# Design review: a nanobody against a Chloroflexota dipeptidylpeptidase IV N-terminal domain-containing protein

Target sequence: MFSYPVISPVADSGNFVVAYLSAINPEQSDTSKYELRVMDRDGSNVKKLFPGEGVQGLSPQSVVWAPSGETQSVIAFIAQGNLEFVDPDTGAITQITGDGSVSKIDWK

Starting nanobody, numbered sequentially along the chain: QLQLVESGGGLVQAGGSMRLSCAASRNIEYFLIGWHRQAPGKQRELVAKILNSGTAYADSVKGRFTISRDNTKNTVYLQMNSLKVEDTAVYYCAALDLLELQNYWGQGTQVTVSS

Predicted complex (target, then binder):
Amino acid sequence: MFSYPVISPVADSGNFVVAYLSAINPEQSDTSKYELRVMDRDGSNVKKLFPGEGVQGLSPQSVVWAPSGETQSVIAFIAQGNLEFVDPDTGAITQITGDGSVSKIDWK
Amino acid sequence: QLQLVESGGGLVQAGGSMRLSCAASRNIEYFLIGWHRQAPGKQRELVAKILNSGTAYADSVKGRFTISRDNTKNTVYLQMNSLKVEDTAVYYCAALDLLELQNYWGQGTQVTVSS
Repeated sequence: MFSYPVISPVADSGNFVVAYLSAINPEQSDTSKYELRVMDRDGSNVKKLFPGEGVQGLSPQSVVWAPSGETQSVIAFIAQGNLEFVDPDTGAITQITGDGSVSKIDWK
Repeated sequence: QLQLVESGGGLVQAGGSMRLSCAASRNIEYFLIGWHRQAPGKQRELVAKILNSGTAYADSVKGRFTISRDNTKNTVYLQMNSLKVEDTAVYYCAALDLLELQNYWGQGTQVTVSS
């Protein structure tokens, strides 16, 4: 059902959220593109973050939470070879690269 | 490599308004920027954040505070209306550089709301 779950940095309160991929065509999951979603730690408040309307979904990947603490976090992911960030609270997206050449995200 | 300078804090009566400014030393296009506050004896908390045109707020300030940005002035603002005594805190501007994945913090500005 959901794939590649990654928890956010854990807050001092112990709170976190989960980012994951969900197949757009779950009956054809081995060829499907994927949506990026987030949910609360108890599985509630599911929100779709990507793709937007008319935009191709994601290839299988583990997305990466940027190291920004509980209250100022973004998710990095690759869309059609470009590095992008999304703010999970607002859905705002920033595309960083445009040449289609990015295949992996690694934070130091 | 990025300097953030807060201004606009001070003393205000409850029910009043105040606007904080966070001036950045360079272009902030690829930054997630937020206002945080820390009241005496409490942990620092996010108040508002902005990335592009997307904004989010803490529940305690929704409807009263507005974050905005002016990229031509490299400045982010926090408009605070209907202030309450419990809004008294040091307010910090923070920025996450999405290109370098570096966090930057300002020095803070005191906001004191009197009853």

All structures and outcomes here come from computed predictions of the interface, not from measurements.

## Step 1: I33N+G54L+L98R

The binder's L98, in CDR3, rested on target F85. Its I33 only grazed target Q72, and its G54 target T90 and A92.

This variant's engagement with the target was predicted to fade sharply, so the starting design remained the baseline. No reliable binding pose emerged. Putting a charged arginine in a hydrophobic contact is a plausible cause, but the three swaps were not tested apart.

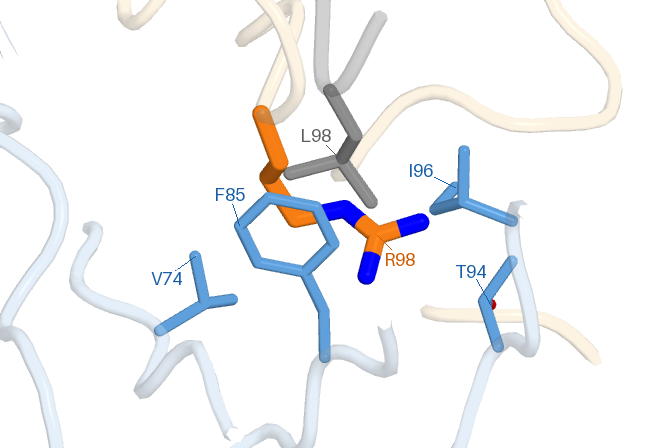
L98R laid onto the earlier pose near target V74, F85, T94 and I96, with the old side chain gray, the new one orange and target residues blue. Each close-up shows one of several predicted models, with close polar atoms joined by dashes; the discussion ignores those that don't recur across predictions.

## Step 2: G34Q

G34, in the binder's CDR1, had no side chain and scarcely reached target Q72.

With G34Q adopted, the target was expected to be held more tightly, and this became the baseline. The glutamine lay against target T71 and Q72 and hydrogen-bonded to the Q72 backbone, probably filling vacant space with a suitably polar group. Binder R44 also gained a salt bridge to target E70, binder K49 a contact with Q72, and binder N103 a hydrogen bond to T71.

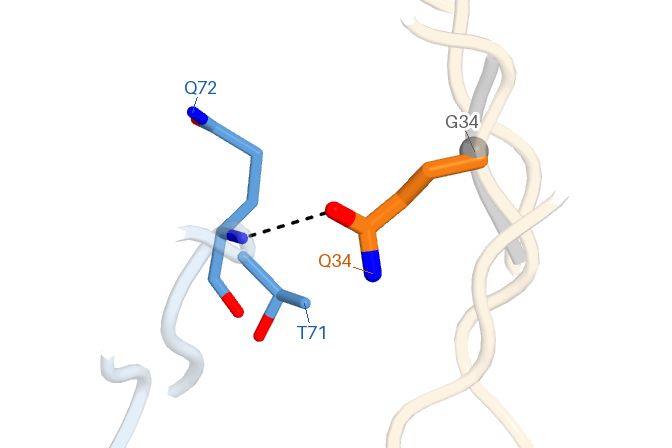
G34Q beside target T71 and Q72.

## Step 3: L96F+L101D+N103G

In CDR3, L96 brushed the target around P67 and Q72, and L101 leaned on target F85. Binder N103 contacted target S68 and hydrogen-bonded to T71.

Once the binder acquired these swaps, the modelled complex was less stable, and they were dropped. F96 met target P67 and E70, D101 left F85 to hydrogen-bond with S68, and G103 made no lasting contact. Binder Q34 also lost its packing. The new bonds apparently did not repay these losses.

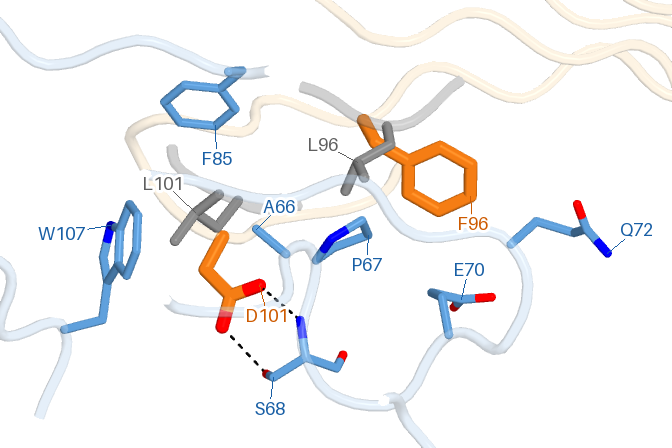
L101D and L96F among target P67, S68, E70 and F85.

## Step 4: N52P

N52, in CDR2, hydrogen-bonded to target T94 and to the backbone of I93, both on a strand.

With N52P introduced, predicted affinity fell steeply, and the baseline stood. The variant could not be placed on the target with confidence. Proline cannot make those side-chain bonds, but it also restricts the backbone and removes an amide hydrogen, so distortion of the loop may have mattered more.

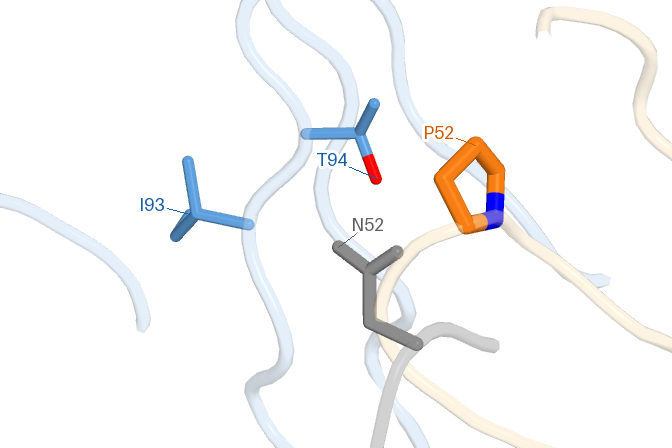
N52P next to target I93 and T94.

## Step 5: L32I+L98Y+L99D

The binder's L32, L98 and L99 sat against target Q72, F85 and I96, respectively.

Predicted binding after these swaps was far weaker, and none was kept. There was no dependable pose to inspect. A bulkier tyrosine and a charged aspartate may both suit the hydrophobic F85 and I96 surface poorly, though the altered branching at binder position 32 could also have contributed.

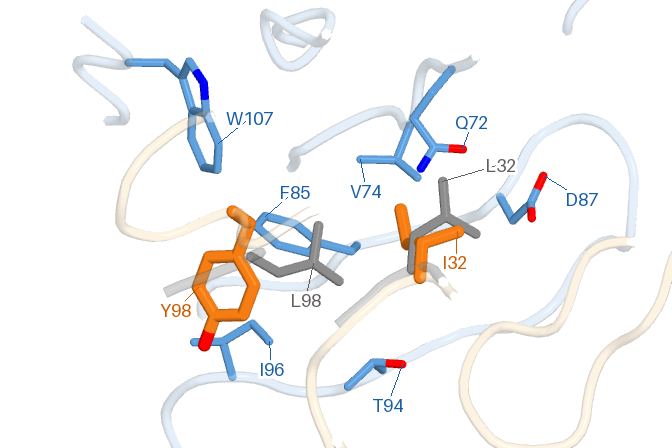
L98Y and L32I with target Q72, V74, F85 and I96.

## Step 6: K49N+A56Y+N103Q

Binder K49 formed salt bridges with target D87 and D89 and touched Q72. Binder A56 skimmed target T90, while binder N103 was hydrogen-bonded to target T71.

The variant's computed engagement dropped markedly, leaving the baseline unchanged. No convincing complex was found. Asparagine is short and neutral and cannot replace lysine between two carboxylates, which is the likeliest explanation, although the other swaps cannot be cleared.

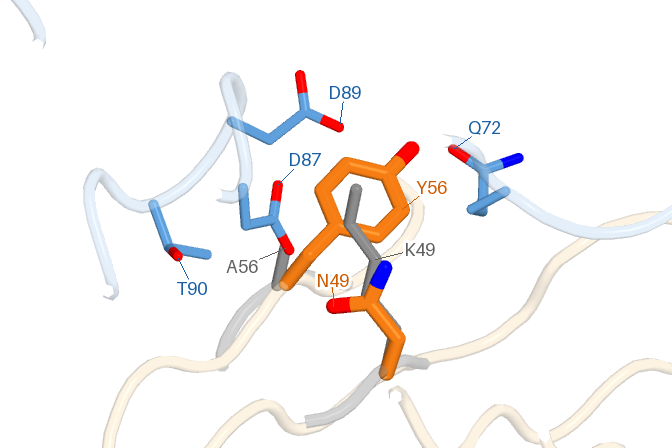
K49N and A56Y laid onto the earlier pose, near target Q72, D87, D89 and T90.

## Step 7: L32Y+G54S

Binder L32 lay against target Q72, and binder G54 made only glancing contact with target T90 and A92.

With this pair adopted, the target was predicted to be held more weakly, so it was set aside. Y32 contacted target Q72 and V74 and hydrogen-bonded to D87, while S54 only grazed A92. However, binder N52 lost both hydrogen bonds and binder K49 its packing on target D89. Making room for the larger residues may have nudged CDR2 out of position.

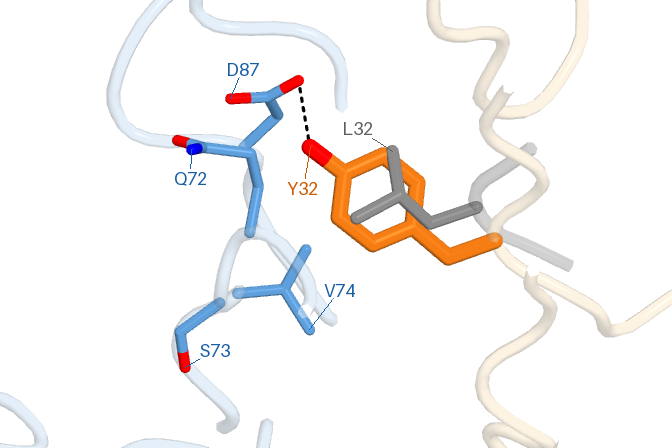
L32Y with target Q72, S73, V74 and D87.

## Step 8: K49H+N52I

Both swaps fell in CDR2, where K49 paired with target D87 and D89, and N52 bonded to target I93 and T94.

With the binder carrying both, the computed complex was much less stable, and the baseline was retained. No pose was trustworthy. Histidine is shorter than lysine and mostly uncharged at neutral pH, so lost salt bridges are again a reasonable suspect, though N52I was not tested separately.

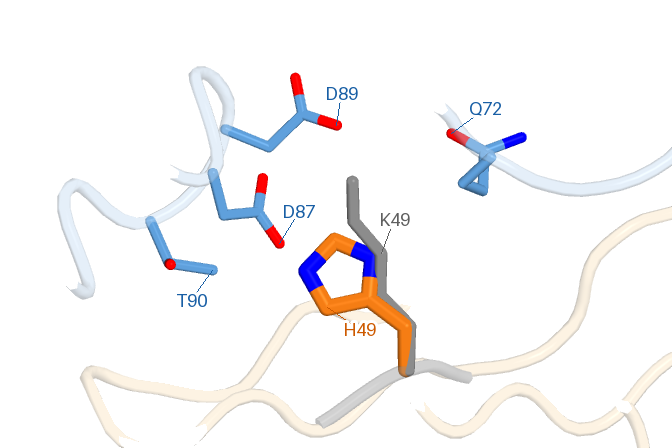
K49H laid onto the earlier pose, beside target Q72, D87, D89 and T90.

## Step 9: Q102R

Q102, in CDR3, had no consistent contact with the target.

With Q102R introduced, modelled affinity held about steady, and the swap was not carried forward. The arginine found no partner either. An added positive charge seems to offer little when it does not reach the target's acidic residues.

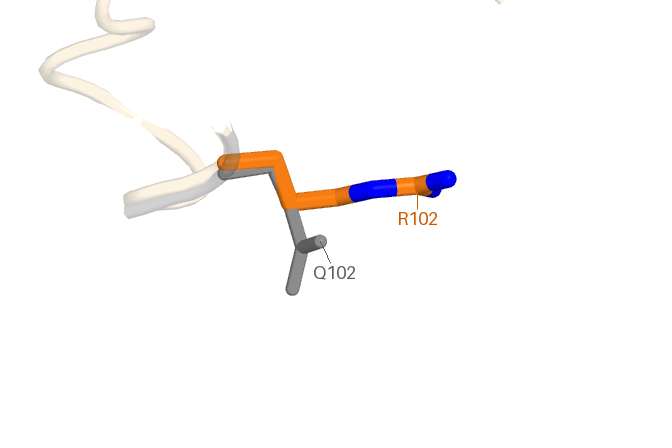
Q102R, with no target residue near enough to draw.

## Step 10: N52D+G54Q+T55L

Binder N52 supplied hydrogen bonds to target I93 and T94. Its neighbors G54 and T55 lightly touched target T90, with G54 also near A92.

Binding after these swaps was computed to be far weaker, and they were discarded. With no credible pose, the cause is uncertain. Aspartate lacks asparagine's side-chain donor and brings negative charge toward an acidic region, while replacing glycine may have strained the CDR2 turn.

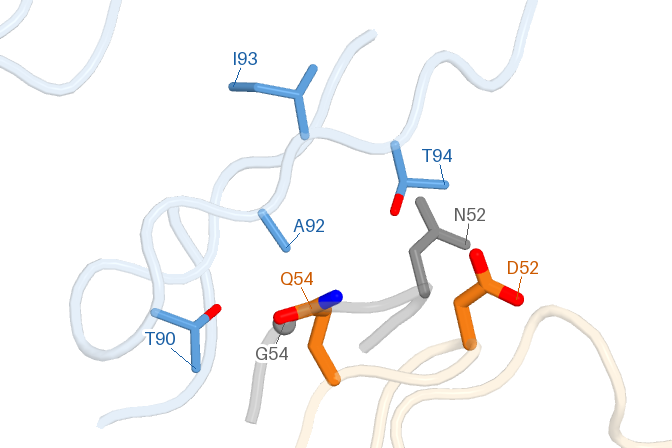
G54Q and N52D near target T90, A92, I93 and T94.

## Step 11: Y30H+F31M

In CDR1, Y30 rested on target T94 and I96, whereas F31 had no persistent target contact.

This variant's engagement was predicted to intensify, and it became the baseline, with G34Q retained. H30 stayed against I96 and hydrogen-bonded to T94. Binder L51 also reached T94, while binder N52 lost its bond there. Histidine plausibly suits a spot where a hydroxyl adjoins a hydrophobic side chain. M31 still made no steady contact, but an indirect contribution remains possible.

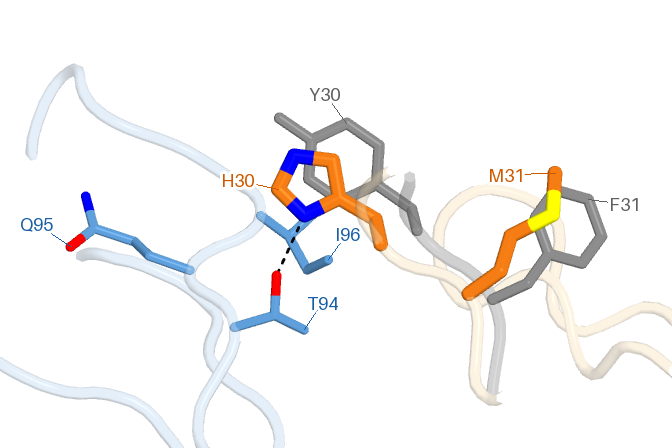
Y30H and F31M with target T94, Q95 and I96.

## Step 12: H30Y+N103L

Binder H30 bonded to target T94 and touched I96. Binder N103 hydrogen-bonded to target T71 and the S68 backbone.

With these swaps in place, the target was expected to be held more loosely, and the baseline stayed. Y30 kept only the I96 contact, and L103 merely brushed target G69. Binder Q34 lost its hold on target Q72, as did binder L51 on target A92. Losing polar contacts in several places probably added up, but neither swap can be blamed alone.

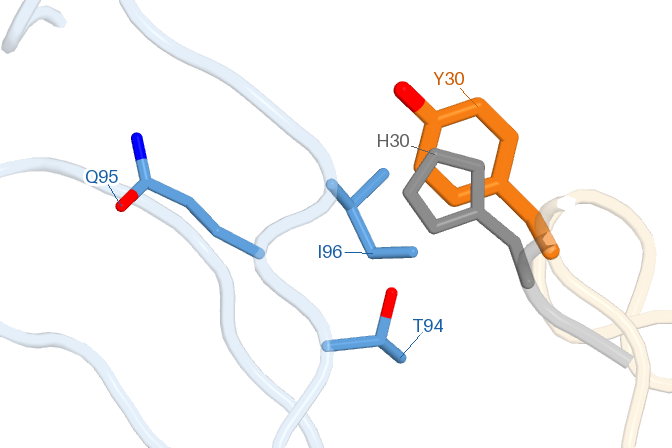
H30Y beside target T94, Q95 and I96.

## Step 13: L96T

The binder's L96 sat loosely beside target P67, T71 and Q72.

Once the binder acquired L96T, the complex was predicted to be less stable, so leucine was kept. The threonine gained a hydrogen bond to T71 and nothing was lost elsewhere, so the contacts do not explain the result. Leucine may help exclude water or support the shape of CDR3.

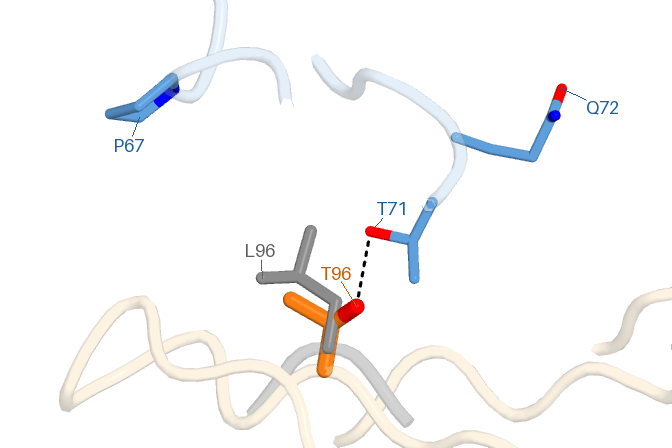
L96T with target P67, T71 and Q72.

## Step 14: N52V+L99T+N103L

Binder N52 still bonded to the target's I93 backbone, and binder L99 lay on target I96. Binder N103 held its bonds to target S68 and T71.

With all three introduced, predicted affinity rose, and the variant became the baseline. T99 kept the I96 contact, while V52 only grazed target I93 and T94, and L103 target E70. Elsewhere, binder K49 gained a hydrogen bond to target Q72, and binder L96 and L101 settled onto target P67 and A66, respectively. Binder L32 lost its Q72 contact, and binder Q34 its backbone bond and T71 contact.

The interface may have reseated in a way that outweighed the lost hydrogen bonds. No single swap earns the credit, and N103L had also been part of the losing pair in step 12.

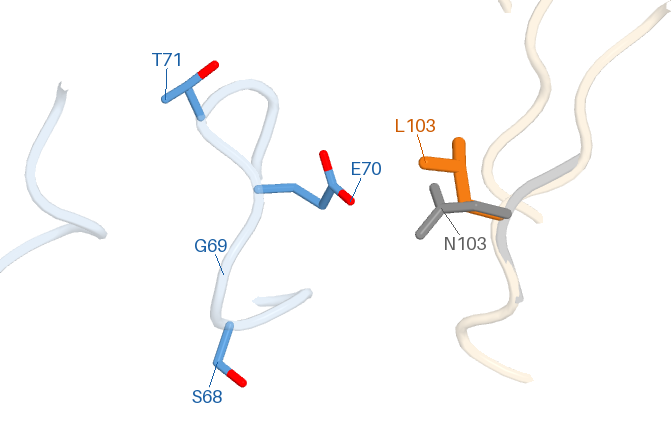
N103L along target S68, G69, E70 and T71.

## Step 15: H30Y+Q34G+V52D

Binder H30 engaged target T94 and I96, binder Q34 leaned on target Q72, and binder V52 skimmed target I93 and T94.

Modelled binding after these swaps was much weaker, and they were rejected. Y30 touched T94 and I96 without the hydrogen bond, G34 lost contact, and D52 hardly reached I93. Binder H36 and W105 met target E70, but the three contacts gained in step 14 vanished. Undoing two earlier swaps probably hurt, though the new charge may share the blame.

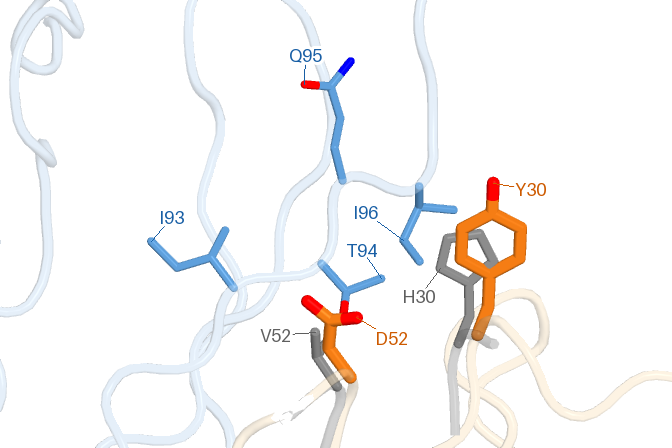
H30Y and V52D with target I93, T94, Q95 and I96.

## Step 16: L51V

L51, in CDR2, covered the small side chain of target A92.

The L51V variant's engagement was predicted to fade severely, and the baseline held. It yielded no reliable pose. Valine is also hydrophobic, but it is shorter and branches closer to the backbone, so it may have failed to reach A92 or disturbed the loop.

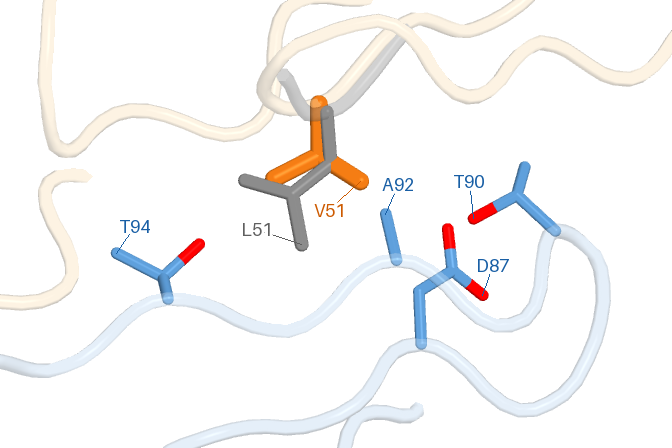
L51V near target D87, T90, A92 and T94.

## Step 17: L32V+L96K

Binder L32 was by now only lightly touching target V74 and D87, while binder L96 rested on target P67.

Were this pair adopted, the target would be expected to be held far more weakly, so it was not kept. No well-defined complex emerged. Lysine may have placed an unpaired charge against the proline ring, although shortening binder residue 32 could also have mattered.

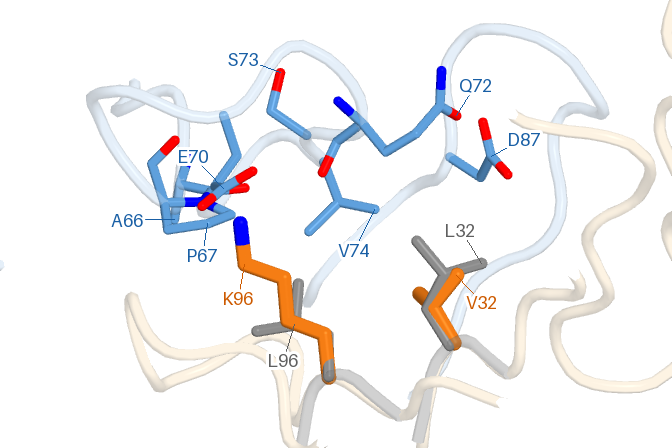
L96K and L32V laid onto the earlier pose, near target P67, E70, V74 and D87.

## The resulting design: Y30H+F31M+G34Q+N52V+L99T+N103L

The step 14 design was the best overall. Its interface was modelled with confidence, and its predicted binding was far better than that of the starting nanobody.

Final sequence: QLQLVESGGGLVQAGGSMRLSCAASRNIEHMLIQWHRQAPGKQRELVAKILVSGTAYADSVKGRFTISRDNTKNTVYLQMNSLKVEDTAVYYCAALDLTELQLYWGQGTQVTVSS

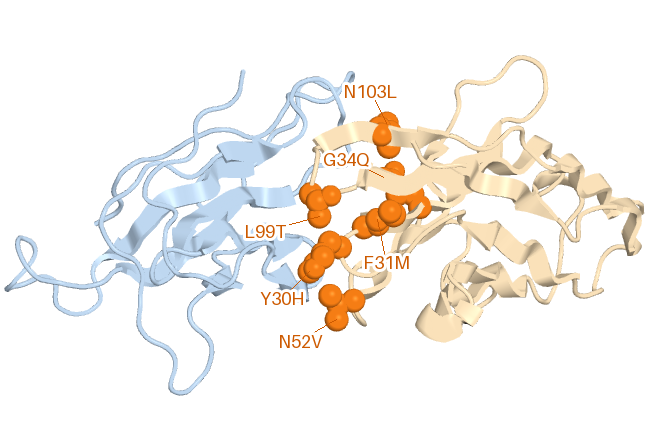
The final complex, with the target pale blue, the binder pale orange and side chains that differ from the start as orange spheres.

## What this target wants from a binder

The predictions favor lysine at binder position 49, facing target D87 and D89, together with a set of binder leucines: L51 on target A92, L96 on P67, L98 on F85, and L101 on A66, F85 and W107. Single swaps support leucine at 51 and 96, whereas the evidence at 49, 98 and 101 comes from combined swaps.

Around these, the predictions favor polar side chains that reach a partner. Glutamine at binder position 34, against target Q72, was the one gain isolated by a single swap. Histidine at binder position 30 appears well matched to target T94 and I96. Binder position 99 accepted leucine or threonine against I96, and positions 52 and 103 accepted hydrophobic residues as part of one combination. Arginine at 102 made little difference.

The predictions argue against proline at binder position 52 and shorter side chains at 51 or 96. Less directly, they discourage removing the charge at 49, adding charges at 52 or the CDR3 packing positions, and replacing L32 or G54. An extra hydrogen bond is not enough reason to keep a swap, since several variants gained one and were still predicted to bind more weakly.